# A minibinder against a WSD1-like O-acyltransferase domain

The target was an O-acyltransferase WSD1-like N-terminal domain-containing protein from Actinomycetota, possibly just one domain of it. Its binding site combined an exposed β-strand, neighboring nonpolar side chains and a rim rich in arginine. All structures and binding changes described here came from a model's predictions, with nothing measured in the laboratory.

Target sequence: MPAERLTALDASFLYLEKPGVHMHVAGLSIFGPREDGTHLTYDDVERVVEARLRLAPRLRRKLLAVPGNISRPVWVDDDRFDLDFHLRRASVPSPGGRFELERAAGRVLSRPLDRTKPLWELYVFEDLAEDRTAVLLKLHHAMADGIGG

The starting minibinder, 94 residues long: MTDVLSSDGLPLPADTEFYFLANGDPDDEDASNPPLRVVIEEPVDGDPDEITLRIYSPDGDEATVTIPRDPDGDDFLAFLLDIIEAADRHFLRR

The two are predicted to dock like this:
Amino acid sequence: MPAERLTALDASFLYLEKPGVHMHVAGLSIFGPREDGTHLTYDDVERVVEARLRLAPRLRRKLLAVPGNISRPVWVDDDRFDLDFHLRRASVPSPGGRFELERAAGRVLSRPLDRTKPLWELYVFEDLAEDRTAVLLKLHHAMADGIGG
Amino acid sequence: MTDVLSSDGLPLPADTEFYFLANGDPDDEDASNPPLRVVIEEPVDGDPDEITLRIYSPDGDEATVTIPRDPDGDDFLAFLLDIIEAADRHFLRR
């Protein structure tokens, strides 16, 4: 698979990212309980993601800086990809309502991603009020644009 | 029962909500941009192979974006990525 070069626009998002400046986006999904009264668990999310990761190959790619910075970084396969690194279990303070969830999501979004890994993390928030479960998929802007969806 | 992501895989509960978030102030760990609410709509007269996302900003602006429906209905991860990319493209890029 040939390495895909990061576009100039996407590189500008990375060059803006420095200590204290982060360029992250996320989707937050909030699920109520199922019809049978059970709720979505971390293990359910893990099973789904593991089964479907092959359909999103960009999630297994990382950026490699070109020596001497003579050109923009390139996307390369992460041959040491570890799903356990990317899937995170998170908690929300009691009572676990919308306010607490939004603050927790804000904290997650503000933290920098590890730039030596594929630029995403997925968080599962269990034990929310009303038997709800939340899933937050955090991406760097560079990965969101490169998906081209 | 379930709608857009309903498949043989992971059925979605009827009261599922979706939001798009982007960076707030990176020096304030409690701050974030207000979330955009994303509502998945079945088009009344639309193409059944498409899904309409209605995206609401907190200040009352709204936009609609059409994305392809997964014909197998089973790619939860790709669907979440499509939501994020569509919202990012419409509200944050330019």
């Amino acid at each position: 698979m040939p390495a895909e070069r990061l576009t100039a626009l996407d590189a500008s998002f990375l060059y803006l990212e420095k200590p204290g400046v982060h360029m992250h986006v996320a989707g937050l999904s909030i699920f109520g309980p199922r019809e049978d009264g059970t709720h979505l668990t971390y293990d359910d999310v893990e099973r789904v993601v593991e089964a479907r990761l092959r359909l999103a190959p960009r999630l297994r790619r990382k950026l490699l800086a070109v020596p001497g910075n003579i050109s923009r970084p390139v996307w390369v396969d992460d041959d040491r990809f570890d799903l356990d690194f990317h899937l995170r279990r998170a908690s929300v303070p009691s009572p676990g309502g919308r306010f607490e969830l939004e603050r927790a999501a804000g904290r997650v979004l503000s933290r920098p991603l590890d730039r030596t890994k594929p630029l995403w993390e997925l968080y599962v928030f269990e034990d929310l009020a009303e038997d709800r479960t939340a899933v937050l998929l955090k991406l760097h802007h560079a990965m969101a644009d490169g998906i081209g969806g | 029962m379930t709608d857009v992501l309903s498949s043989d895989g992971l059925p979605l509960p009827a009261d599922t909500e979706f939001y798009f978030l982007a960076n707030g102030d990176p020096d304030d760990e409690d701050a974030s941009n207000p979330p955009l609410r994303v509502v998945i709509e079945e088009p009344v007269d639309g193409d059944p192979d498409e899904i309409t996302l209605r995206i609401y900003s907190p200040d009352g602006d709204e936009a609609t974006v059409t994305i392809p429906r997964d014909p197998d209905g089973d790619d939860f991860l790709a669907f979440l990525l499509d939501i994020i990319e569509a919202a990012d493209r419409h509200f944050l890029r330019r």

The binder paired a strand with target residues H24 to I30 and laid a helix alongside, against target L137 and L139. Each candidate introduced one or more mutations into the parent sequence, meaning the best binder so far, and was compared with it.

## The paired strand

The first candidate combined E17Q, A22S and D82E. Binder E17 shared backbone hydrogen bonding with target I30 and formed salt bridges with target R98 and R132. Binder A22 only grazed the target, and D82 had no steady contact. Predicted binding was far weaker, and the model could not place the binder reliably. Losing the charge at position 17 was a plausible cause, though the other mutations may have contributed.

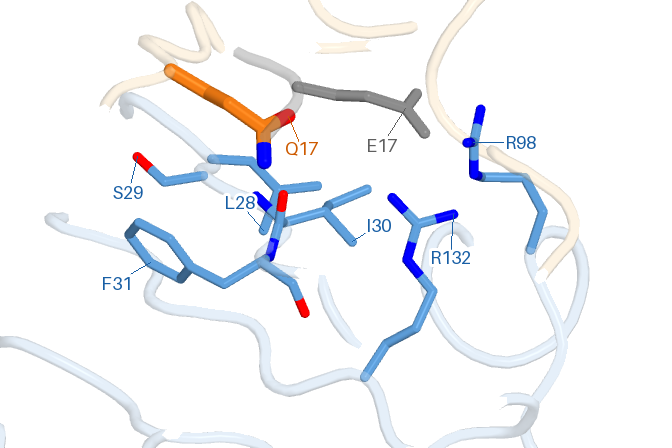
E17Q near target I30, R98 and R132, with the variant laid onto the earlier pose; old side chains are gray, new ones orange and target residues blue. Only one of the repeated predictions is pictured each time, with dashes for its possible hydrogen bonds; some don't hold up in repeat predictions, and the text doesn't count them.

Next came F20L, L21R and L92Q. Binder F20 rested on target V25, L21 paired with the backbone of target A26 while touching L28, and binder L92 lay against target H141. The combination scored far below the parent sequence and had no dependable pose. Shrinking one nonpolar side chain and making others polar may have eroded the hydrophobic contact.

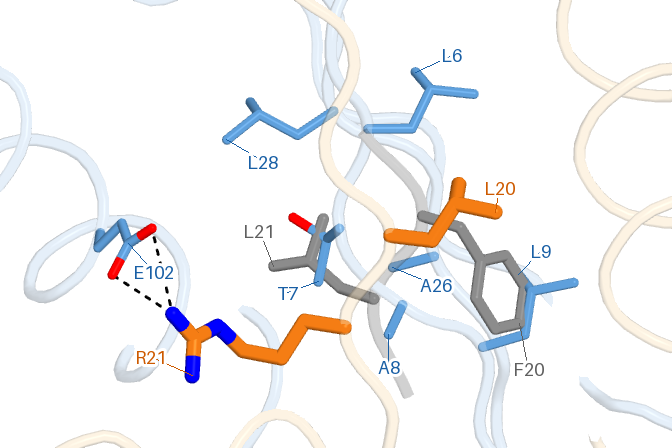
L21R and F20L with target residues including A26, L28 and E102.

E17D, tested alone, shortened the side chain that bridged to target R98 and R132. Even with the charge retained, it ranked far lower, and its placement was uncertain. Charge alone was evidently insufficient. Glutamate's extra reach probably mattered, and aspartate is also less suited to β-strands.

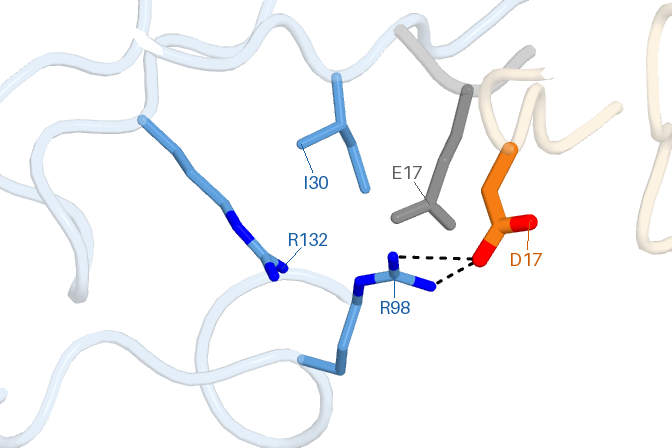
E17D beside target I30, R98 and R132.

## The N-terminal loop and the ends of the strand

S7L replaced a loop serine that only brushed target R52. Predicted binding was stronger, and this candidate became the parent sequence. The leucine settled against target L40 and V48, probably covering a nonpolar patch that serine could not use. Binder D8 also gained a salt bridge with target R47, while binder F76 lost contact with target V48.

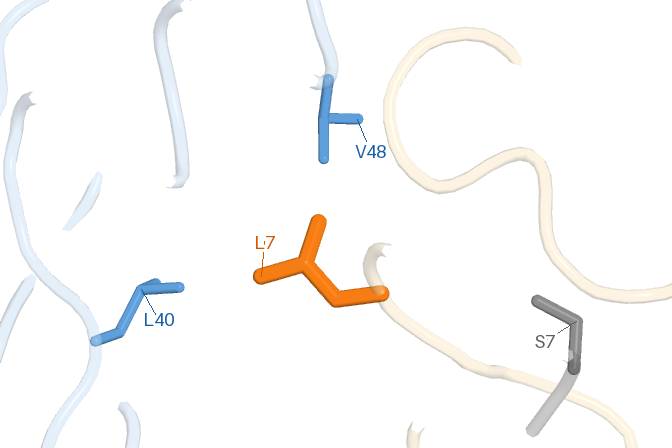
S7L with target L40 and V48, the old binder laid onto the new pose.

T16V and N23D altered the ends of the strand. Binder T16 touched target F31, while N23 paired with the backbone of target H24 and hydrogen-bonded to that of L109. The pair was computed to be unfavorable. Binder V16 added contact with target S29, but D23 lost the bond to target L109, plausibly because aspartate lacks asparagine's side-chain hydrogen-bond donor. Binder L7 also left its patch, so the cause was not isolated.

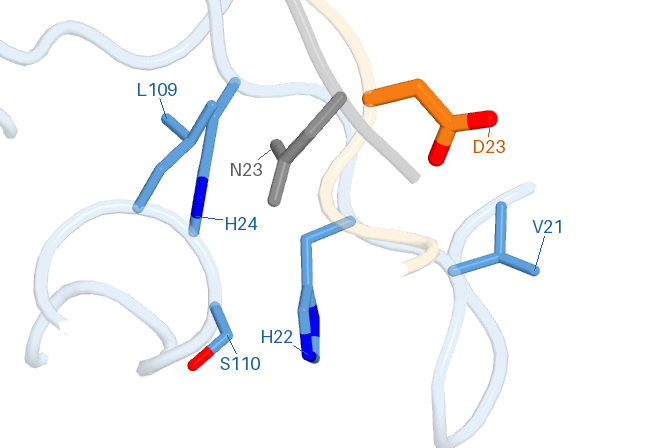
N23D among target H22, H24, L109 and S110.

## The helix and the strand beside it

Another candidate introduced the aromatic residues D15Y, D72W and L80W. Binder D15 formed a salt bridge with target R132, D72 had no lasting contact, and L80 sat against target G27 and L137. It ranked far below the parent sequence, without a trustworthy pose. Tryptophan may have been too bulky at position 80, although removing the salt bridge could also have hurt.

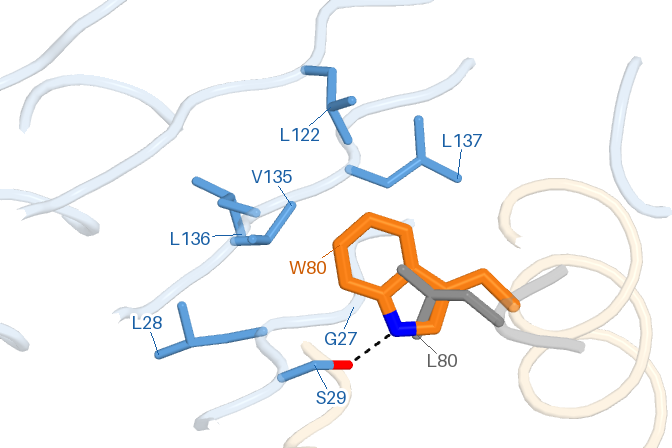
L80W near target G27, S29, V135 and L137.

F76Y and I84F enlarged side chains on the helix. Binder F76 contacted target S29 and F31, and I84 nestled among target V25, A26, G27, L137 and L139. Predicted binding fell sharply, and the model found no convincing arrangement. A ring may have overcrowded position 84, or the tyrosine hydroxyl may have been buried without a partner.

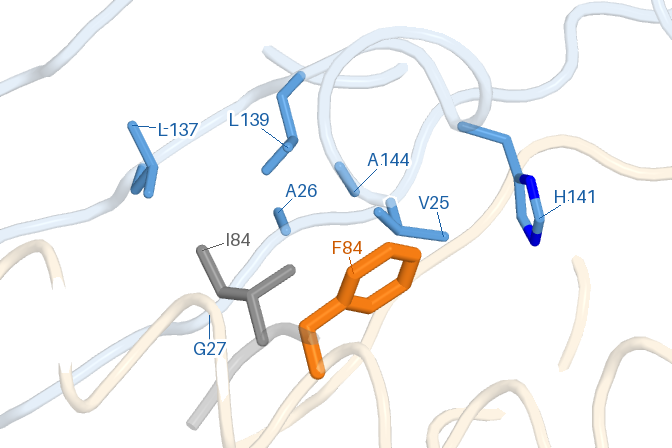
I84F with target V25, A26, G27, L137 and L139.

F18Y, L21K and E85N followed. Binder F18 leaned on target S29, L21 lay against target L28, and E85 skimmed target A144 and D145. This set scored much lower, with no reliable placement. As with the earlier arginine, a positive charge at position 21 may have suited its nonpolar neighbor poorly, but neither mutation was tested alone.

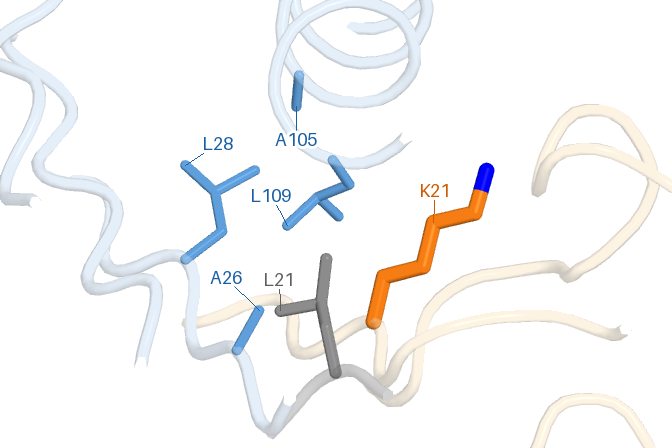
L21K near target A26, L28, A105 and L109.

L92D changed a leucine that now made only glancing contact with target V25 and H141. It was computed to be highly unfavorable, leaving the pose unresolved. Such light contacts did not explain so large an effect. Aspartate may have destabilized the helix end or been costly to shield from water, and the earlier result with L92Q was also compatible with a preference for nonpolar residues.

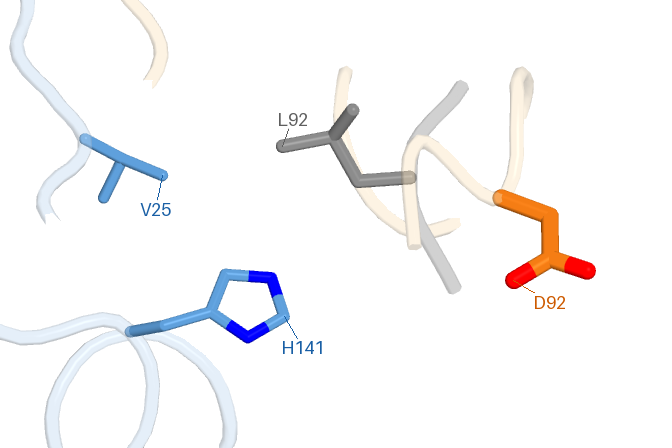
L92D near target V25 and H141, with the variant laid onto the earlier pose.

L7H, Y19F and L21Y were tried together. Binder L7 covered target L40 and V48, Y19 touched target I30 and hydrogen-bonded to R98, and L21 contacted target L28. The candidate ranked lower than the parent sequence. Binder H7 had no steady contact, and F19, lacking a hydroxyl, lost the bond to target R98. Binder Y21 kept its contacts and reached target L109, so the losses at positions 7 and 19 seemed the likelier causes.

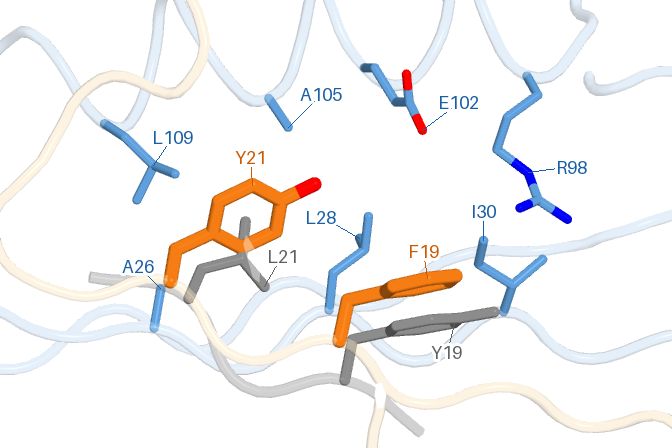
Y19F and L21Y with target L28, I30, R98 and L109.

The next candidate carried L10R, I83F and D88S. Binder L10 touched target R34, I83 had no persistent partner, and D88 hydrogen-bonded to target H141. It scored above the parent sequence and replaced it. Binder F83 reached target G27, where the absence of a side chain presumably left room for a ring, and S88 kept the hydrogen bond. Binder R10 sat near the like-charged target R34, which gained a salt bridge with binder D8. No single mutation could be credited.

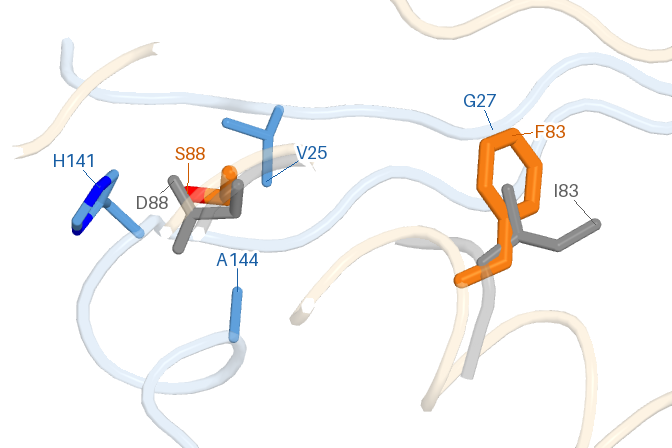
D88S and I83F with target V25, G27, H141 and A144.

## The loops and the central contacts

A31I enlarged a binder loop residue that made no steady contact. Predicted binding was essentially unchanged, so the mutation was not kept. The isoleucine reached target G106, while binder N23 lost its hydrogen bond to target L109. These changes may have offset each other, or both may have mattered little.

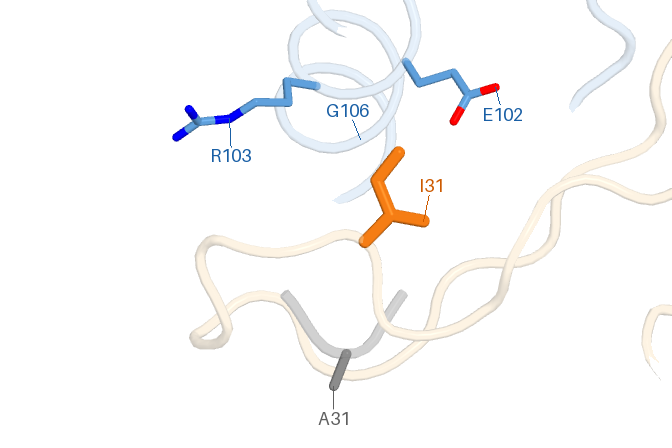
A31I near target E102, R103 and G106, the old binder laid onto the new pose.

G73D was paired with I84T. Binder G73 had no regular contact, whereas I84 lay against target V25 through G27, L137 and L139. The pair ranked higher and was carried forward. Binder T84 gave up target V25 and L137 but hydrogen-bonded to the backbone of G27. A compact side chain able to satisfy that backbone may have fitted better than isoleucine or the phenylalanine tried earlier. Binder D73 made no steady contact, though an indirect contribution remained possible.

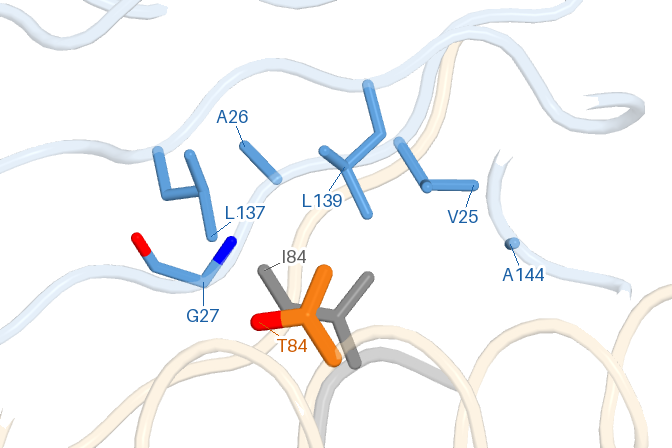
I84T among target A26, G27, L137 and L139.

L21I moved the branch point of a side chain that touched target L28 and L109. It scored about level with the parent sequence, which was retained. Isoleucine kept those contacts and the backbone pairing with target A26, suggesting that either aliphatic shape suited this spot.

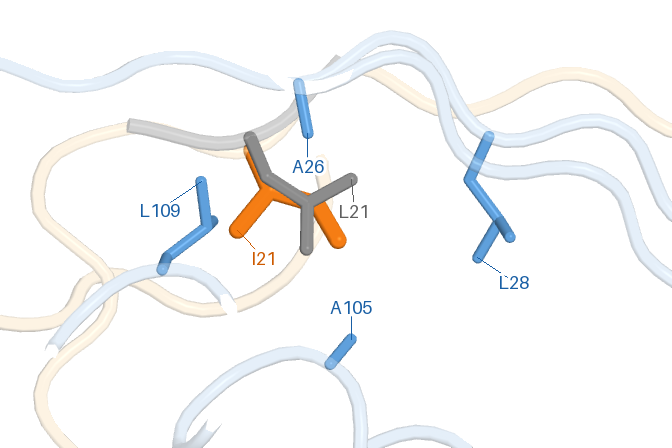
L21I with target A26, L28, A105 and L109.

F18A removed the ring that rested on target S29. Predicted binding was much weaker. The alanine hardly reached target L28 and S29, the pose shifted, and binder D15 and L77 lost contacts with target G32 and V49, respectively. The ring probably helped seat the whole binder, perhaps by also supporting its fold.

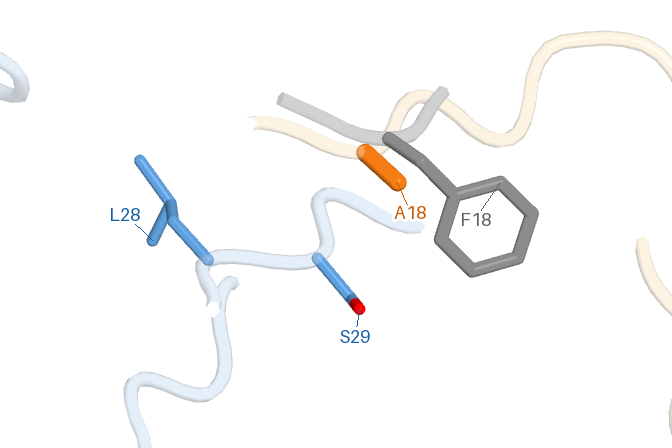
F18A beside target L28 and S29.

S32R placed a long, charged side chain at a binder loop position with no steady target contact. The change was computed to be roughly neutral and was not adopted. The arginine found no partner either, and probably remained in solvent.

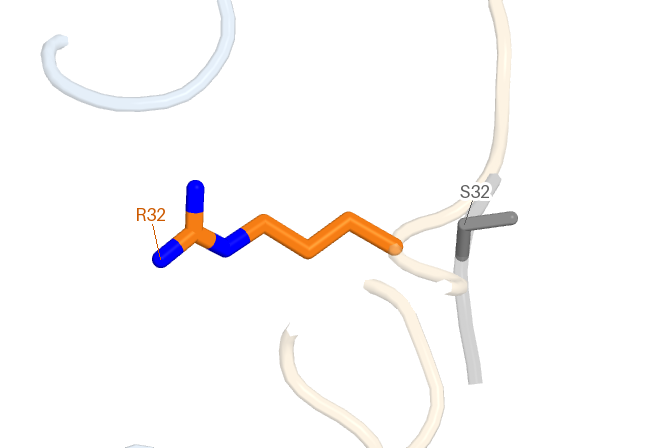
S32R, with no target residue close enough to be drawn.

A22V and N23L made the end of the strand more hydrophobic. Binder A22 lightly touched target H24, V25 and L109, while N23 hydrogen-bonded to the backbones of target H24 and L109. This candidate ranked far lower. The binder adopted a different pose, with V22 against target L16, and L23 against target L109 and S110. Leucine, like aspartate, could not donate asparagine's side-chain hydrogen bonds, which may have helped fix the strand's position, although valine could share the blame.

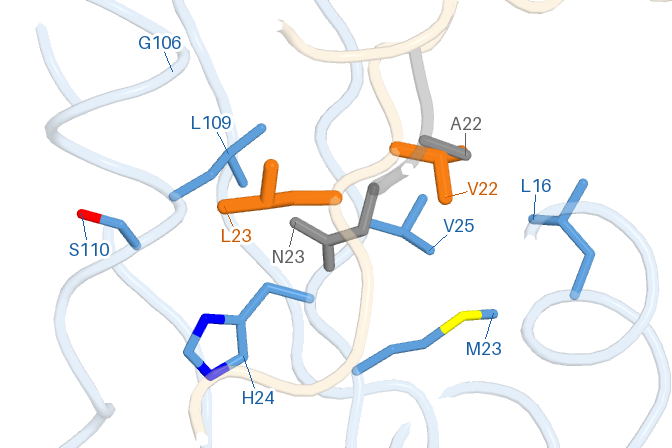
N23L and A22V with target L16, H24, L109 and S110.

## The interface as a whole

The best design carried S7L, L10R, G73D, I83F, I84T and D88S. It ranked far above the starting binder, and its interface was predicted with confidence.

Its sequence: MTDVLSLDGRPLPADTEFYFLANGDPDDEDASNPPLRVVIEEPVDGDPDEITLRIYSPDGDEATVTIPRDPDDDDFLAFLLDFTEAASRHFLRR

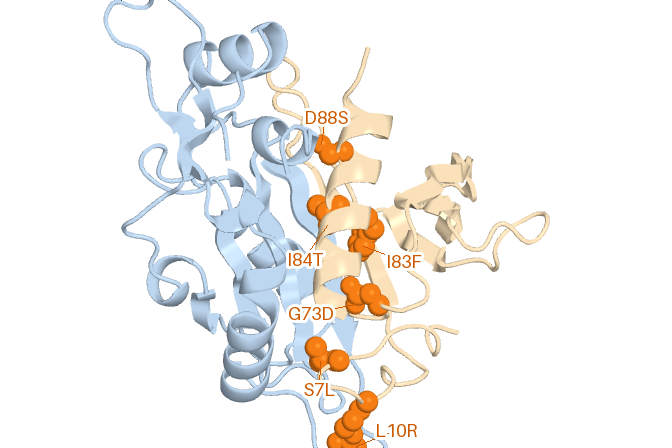
The final complex, with the target pale blue, the binder pale orange and side chains that differ from the start as orange spheres.

The predictions favored a binder strand paired with target H24 to I30. Single mutations gave the clearest support for glutamate at binder position 17, facing target R98, and phenylalanine at 18, over target S29. Leucine or isoleucine served at 21. Combined mutations suggested keeping the hydrogen-bonding side chains of binder Y19 and N23. Beyond the strand, leucine at binder position 7 was favored for covering target L40 and V48.

On the binder helix, the preferred design used F76, L77, L80, L81 and L92 for nonpolar contact, with F83 and a compact T84 over target G27, and S88 bonded to target H141. The predictions argued against aspartate at binder positions 17 or 92 and alanine at 18. Less directly, they disfavored positive charge at 21 and bulky rings at 80 or 84, while the larger side chains tried at loop positions 31 and 32 offered no computed advantage.